# Editing a nanobody against the antitoxin HigA-1

Target, bacterial antitoxin HigA-1: MAKKKKKQKDPSLLIHPGEILKSEFLDPMGISMYRLAKSIGVPQTRISNICLGRTSITADTALRLGKFFNMEPEFWSNLQTRYEFDLVLIENGDMLDGIETYQAA

Starting nanobody, numbered sequentially along the chain: DVQLVESGGGLVQPGGSLRLSCAYSGSIYTIKSIDWYRQAPGKERELVAGIPGELVSPADSTNYADSVKGRFTISRDSAKNTVYLQMNSLKPEDTAVYYCNARRLVPALGPNYWGQGTQVTVSS

Modelled complex:
């Protein structure tokens, strides 16, 4: 049985999904946050807050981004989930040490 | 932009094993998959094996060309940003230059990236 030991994550490796949206999609494609928000029918503040790392990418936003970029919306949801797990582990990496794995007899 | 560097090629006898490495860096979160291709002299480049990008759904599993199933295994060490191709039970027909390729998540992000290639030679 492979026993995976969760190590405290280096905070410098923490990647907010909005950082990916801004630096890997919008900037290279020359798409402003305003143009994106207008194109997908959401307030610009939703896009700007996501790109600044202030708020999460919700399922609603993931679906709209998936349509706009012609990609699987789950890409964004998985990014958000990974970010949330990483954040918890960085902040409380040893919180799980007191939990014993269920052992079926 | 994504950089790919292959290593681990060499000369090996039939039935032997080699492990190829593909180190990747740069804009890695926009990678849909990292694939191994090979090209034998006088032949077209062909897909050998592929593994999903770091942020693509885990439900998308690895894939293999029929000619290598059961003999080759693709894997990733995310801590080292490296994809491996473990090649077992090597045959002379596996002789080729092996290339690592990063397929982009969407075409609008730019072209796919290729490594420089590493030679694998299987002969007695």
């Amino acid at each position: 049985m492979a026993k995976k030991k969760k190590k405290q994550k280096d905070p410098s490796l923490l990647i907010h999904p909005g950082e990916i949206l801004k630096s890997e999609f919008l900037d290279p494609m020359g798409i402003s946050m305003y143009r994106l928000a207008k194109s997908i029918g959401v307030p610009q503040t939703r896009i700007s807050n996501i790109c600044l790392g202030r708020t999460s990418i919700t399922a609603d936003t993931a679906l709209r981004l998936g349509k706009f970029f012609n990609m699987e919306p789950e890409f964004w949801s998985n990014l958000q989930t990974r970010y949330e797990f990483d954040l918890v582990l960085i902040e409380n990496g040893d919180m799980l040490d007191g939990i014993e794995t269920y052992q079926a007899a | 932009d994504v950089q790919l560097v292959e290593s681990g090629g060499g000369l090996v006898q039939p039935g032997g094993s080699l492990r190829l490495s593909c180190a990747y860096s740069g804009s890695i979160y926009t990678i849909k998959s990292i694939d191994w291709y090979r090209q034998a002299p006088g032949k077209e480049r062909e897909l050998v094996a592929g593994i999903p990008g770091e942020l693509v759904s885990p439900a998308d599993s690895t894939n293999y060309a029929d000619s290598v199933k059961g003999r080759f295994t693709i894997s990733r060490d995310s801590a080292k940003n490296t994809v491996y191709l473990q090649m077992n039970s090597l045959k002379p027909e596996d002789t080729a230059v092996y290339y690592c390729n990063a397929r982009r998540l969407v075409p609008a992000l730019g072209p796919n990236y290729w490594g420089q290639g590493t030679q694998v030679t299987v002969s007695s």

All structures and binding changes described here were computational predictions, and none was measured.

## 1. Candidate L55D

The CDR2 edit L55D gave a poorer predicted binder than the starting design. L55 had rested against target F75, L79 and R82, whereas the aspartate variant could not be placed reliably. Although R82 offered a positive charge, the largely nonpolar patch probably made a short, charged side chain costly to bury.

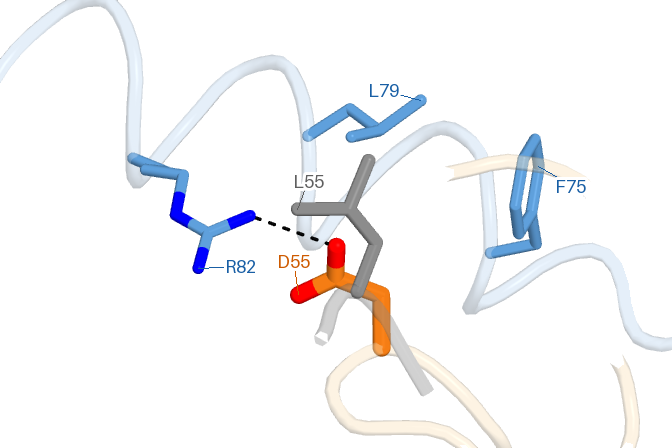
L55D beside target F75, L79 and R82, with the old side chain in gray, the new one in orange and target residues in blue. The close-ups each come from a single predicted structure, whose polar contacts are dashed; the text goes by what most predictions agree on, which may be fewer bonds.

## 2. Candidate L55F

Placing phenylalanine at the same position, L55F, was predicted to boost binding. F55 kept the contacts with target L79 and R82, though not F75, and binder T30 gained one with target F25. A broad aromatic ring plausibly suited the leucine and the long arginine side chain. This candidate became the incumbent.

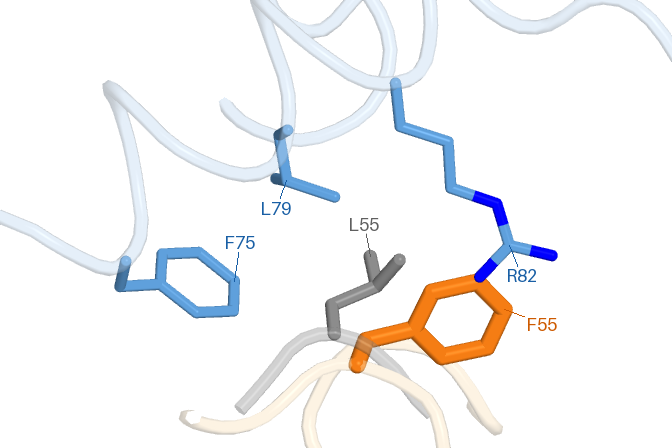
L55F with target F75, L79 and R82.

## 3. Candidate Y29P, T30V

The paired CDR1 edits Y29P and T30V ranked far lower than the incumbent. Y29 had lain against target I15 and I20, and T30 against E24 and F25, but the variant had no dependable docking position. Losing the ring, constraining the backbone with proline or removing the threonine hydroxyl could each have contributed.

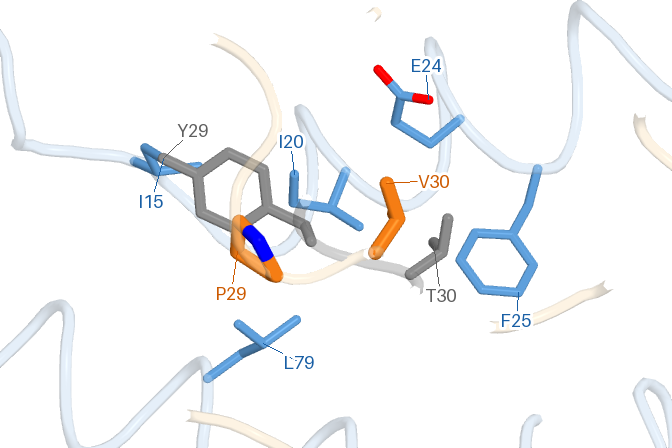
Y29P and T30V with target I15, I20, E24, F25 and L79.

## 4. Candidate K32R

K32R, in CDR1, left predicted binding about the same. Neither lysine nor arginine touched the target consistently, so exchanging one positive side chain for another apparently mattered little here. The edit was not kept.

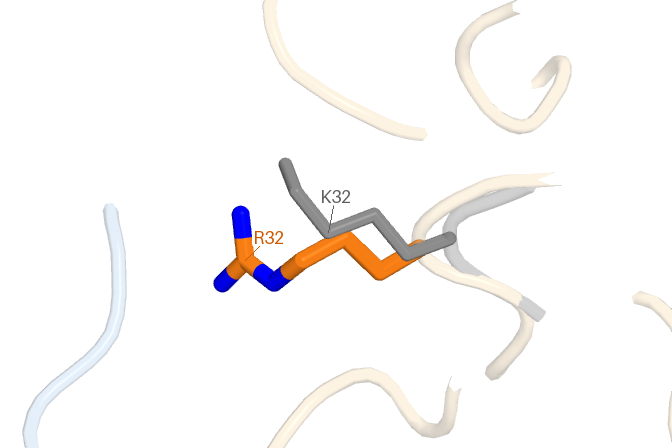
K32R, with no target residue close enough to be drawn.

## 5. Candidate Y29R

Y29R was predicted to diminish binding. The tyrosine's contacts with target I15 and I20 gave way to an uncertain binding arrangement. A flexible, charged arginine was presumably a poor substitute for a ring on these nonpolar side chains.

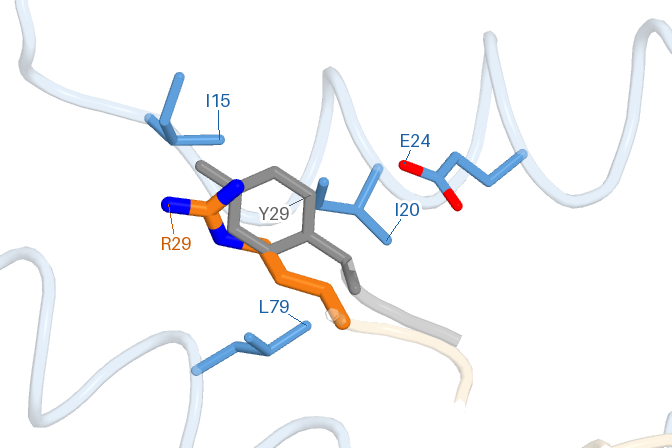
Y29R with target I15, I20, E24 and L79.

## 6. Candidate T30N

With T30N, the nanobody ranked lower. Threonine had sat against target E24 and F25, while asparagine only grazed E24. The short, polar amide may have fitted this spot less well, and the incumbent was retained.

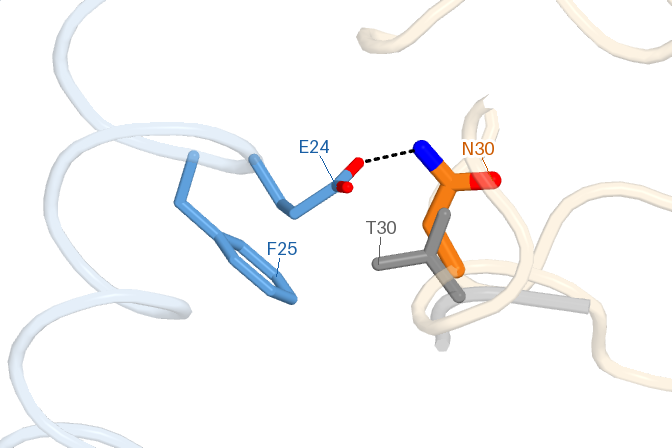
T30N with target E24 and F25.

## 7. Candidate K32R, P52L

Combining K32R with the CDR2 edit P52L produced a better predicted binder. Unlike the lysine, R32 lay against target E72 and formed a salt bridge with it. Position 52 made no lasting target contact as either residue. Binder F55 gained packing and a backbone hydrogen bond with target N78, and binder V56 reached E72. In CDR1, S27 lost its hydrogen bond to target E24, and T30 its packing against E24 and F25.

Because K32R alone had been neutral, replacing the proline may have let CDR2 settle differently, although P52L was never tried alone. Both edits were carried forward.

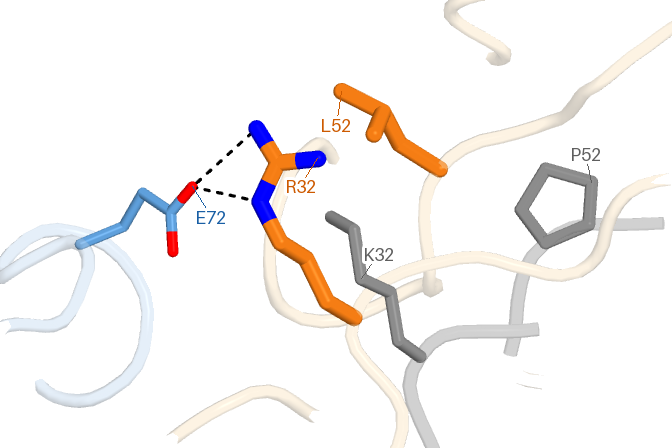
K32R and P52L with target E72.

## 8. Candidate P58N

The CDR2 edit P58N ranked about level with the new incumbent. Proline's packing against target N78 was exchanged for a hydrogen bond to the same residue, and binder S27 regained its hydrogen bond to target E24. These polar contacts brought no evident net benefit, and P58 stayed.

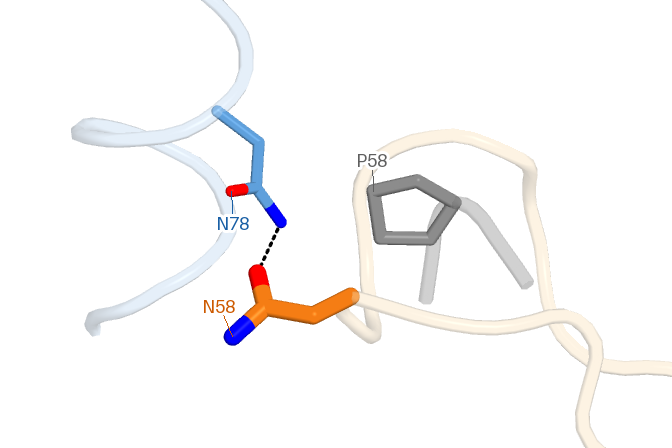
P58N with target N78, the old binder overlaid on the new pose.

## 9. Candidate P58R, L105V

P58R together with the CDR3 edit L105V was a poorer predicted binder. R58 only brushed target N78, against which proline had rested. V105 kept leucine's contacts with target M71 and F75 and added F25, while binder T30 regained E24. However, binder Y29 lost packing against target L79, R32 against E72, and V106 against F25. These scattered losses suggested a less snug fit, which could not be assigned to either edit alone.

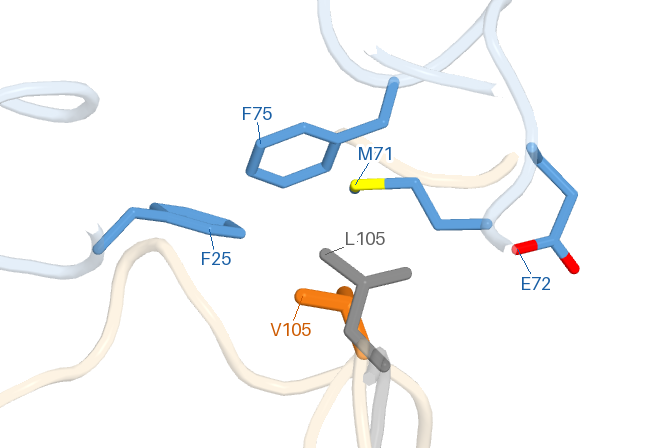
L105V with target F25, M71, E72 and F75.

## 10. Candidate R32K, L109P

Predicted binding was essentially unchanged by R32K combined with the CDR3 edit L109P. Lysine gave up the salt bridge and packing with target E72, and proline gave up leucine's contacts with F25 and M29. The nanobody shifted, with its V56 leaving target E72 and its V106 leaving F69 and M71. Meanwhile, binder T30 settled against target E24 and F25, and binder R104 formed a salt bridge with E24. The new contacts may have offset the losses. Neither edit was kept.

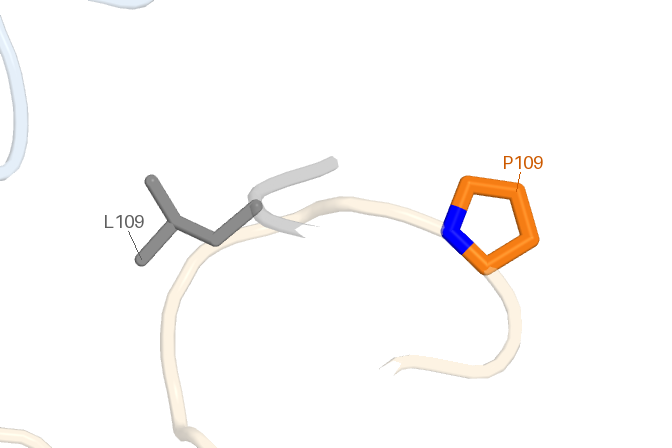
L109P, with the old binder overlaid on the new pose and no target residue close enough to be drawn.

## 11. Candidate E54N

The CDR2 edit E54N was predicted to diminish binding sharply. E54 had formed a salt bridge with target R82, and with asparagine no reliable complex emerged. The shorter, neutral side chain could not reproduce that charge pairing, which probably helped anchor the loop.

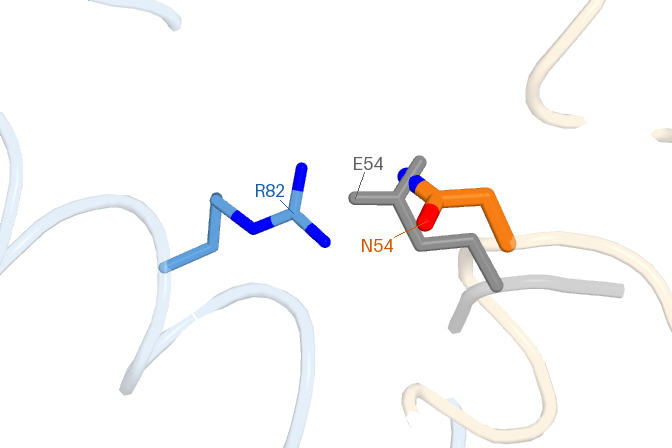
E54N with target R82.

## 12. Candidate S27Q

S27Q, in CDR1, ranked lower than the incumbent. Serine had only skimmed target E24, whereas the longer glutamine lay against it. This added contact did not explain the decline.

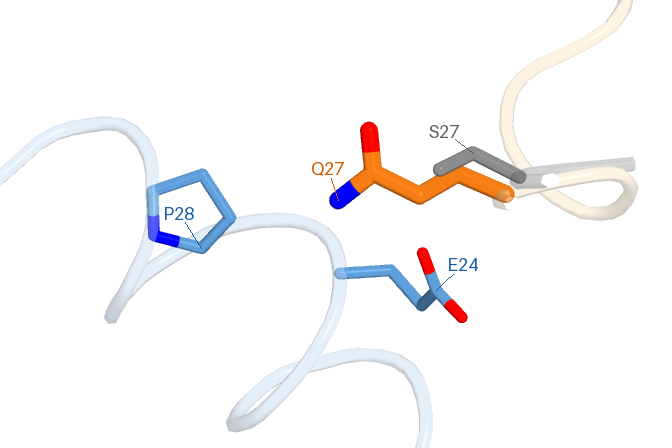
S27Q with target E24 and P28.

## 13. Candidate T30R

T30R made no appreciable difference to predicted binding. Arginine replaced threonine's marginal contact with target E24 with a salt bridge. The cost of ordering and partly desolvating a long, charged side chain may have cancelled the attraction, and T30 was retained.

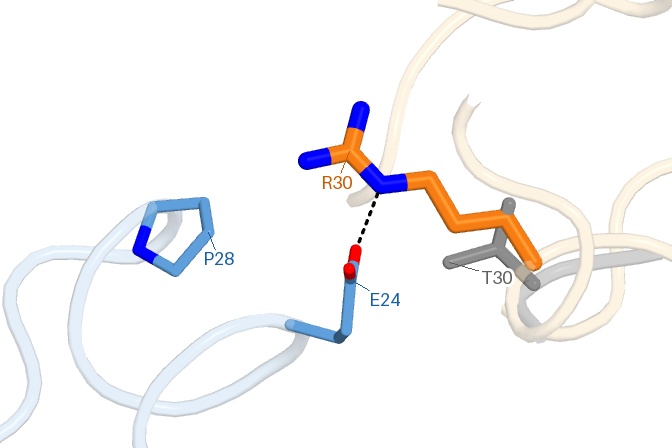
T30R with target E24 and P28.

## 14. Candidate S27R, E54V

The combination of S27R and E54V was a much poorer predicted binder. S27 had been only lightly in touch with target E24, while E54 had paired with target R82, and the variant could not be positioned with confidence. Given the E54N result, losing the negative charge was a plausible cause, but the effect of S27R was not separated.

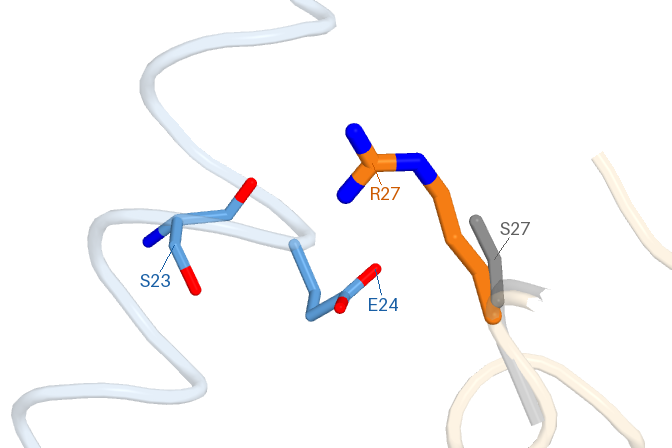
S27R with target S23 and E24, the variant overlaid on the earlier design's pose.

## 15. Candidate G53A

G53A, in CDR2, ranked higher and became the incumbent. Neither residue held a consistent target contact, and binder L109 lost its contact with target F25, so the contacts did not account for the gain. Alanine allows fewer backbone conformations than glycine and might have steadied the loop leading into E54 and F55.

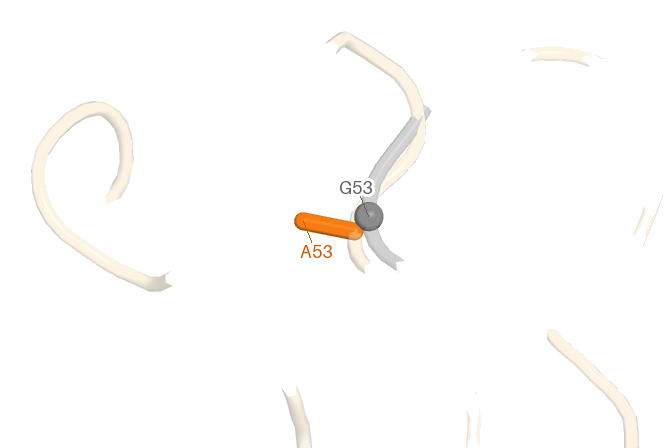
G53A, with no target residue close enough to be drawn.

## 16. Candidate L105I

The CDR3 edit L105I gave a better predicted binder. Both side chains nestled against target F25, M71 and F75. With size and partners unchanged, isoleucine's different branching may simply have matched this hydrophobic surface more closely. The edit was carried forward.

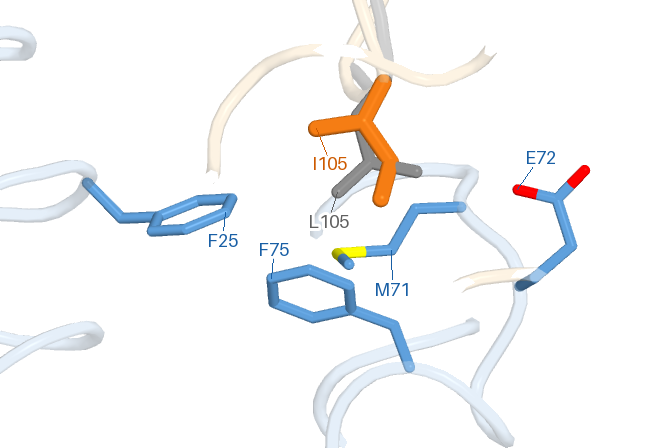
L105I with target F25, M71, E72 and F75.

## 17. Candidate Y29L

Y29L ranked far lower, and the incumbent stood. Tyrosine had by then spanned target I20 and L79, whereas leucine reached only I20. Taken with the arginine result, this suggested that the site needed the reach and flat face of a ring, beyond nonpolar character alone.

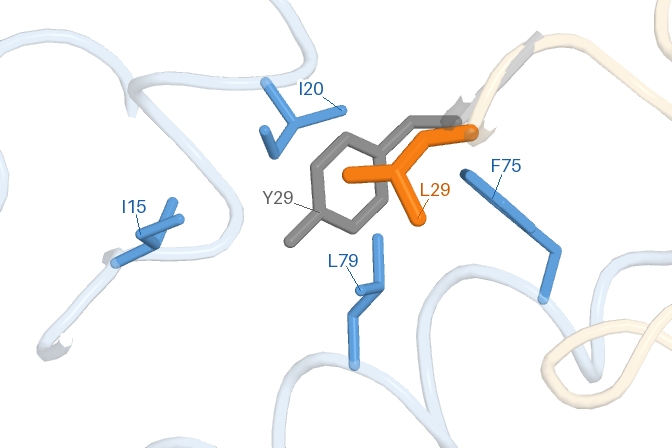
Y29L with target I15, I20, F75 and L79.

## The final design

Candidate 16 was the best overall, carrying K32R, P52L, G53A, L55F and L105I. It was a far better predicted binder than the starting nanobody, and its interface was modelled with moderate confidence.

Final sequence: DVQLVESGGGLVQPGGSLRLSCAYSGSIYTIRSIDWYRQAPGKERELVAGILAEFVSPADSTNYADSVKGRFTISRDSAKNTVYLQMNSLKPEDTAVYYCNARRIVPALGPNYWGQGTQVTVSS

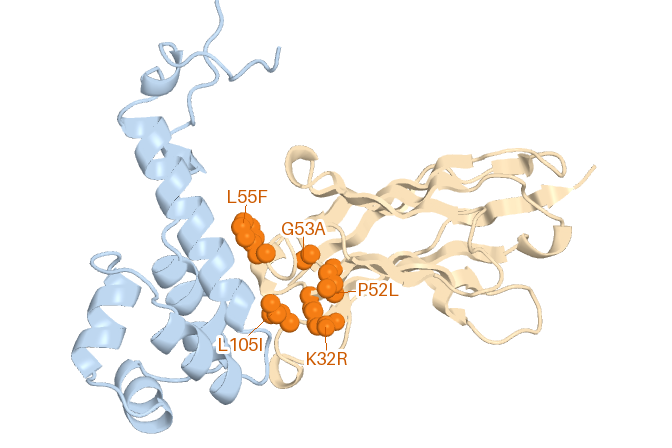
The whole final complex, with the target in pale blue, the binder in pale orange and the side chains that differ from the start as orange spheres.

## What the predictions favored

The predictions favored nonpolar coverage of the target's helical surface, supported by a well-placed charge pair. Binder position 29 did best as tyrosine, spanning target I20 and L79. Position 55 did best as phenylalanine, which finally lay against target F75, N78, L79 and R82 and hydrogen-bonded to N78 through its backbone. Beside it, position 54 called for glutamate opposite target R82.

In CDR3, isoleucine was preferred at 105, against target F25, M71 and F75. Binder V106 extended this patch across target F25, F69 and M71, with P107 meeting N70 and L109 meeting M29. Binder R32 and V56 engaged target E72, and P58 met N78, although the R32 and L109 contacts could be traded for others in a shifted pose. Away from direct contact, the predictions favored alanine at 53 and, alongside R32, leucine at 52.

The changes to avoid were replacing the ring at 29, removing the negative charge at 54 and placing aspartate at 55. Glutamine at 27 and asparagine at 30 were also disfavored, and extra polar bonds to target E24 or N78 brought no predicted gain in themselves.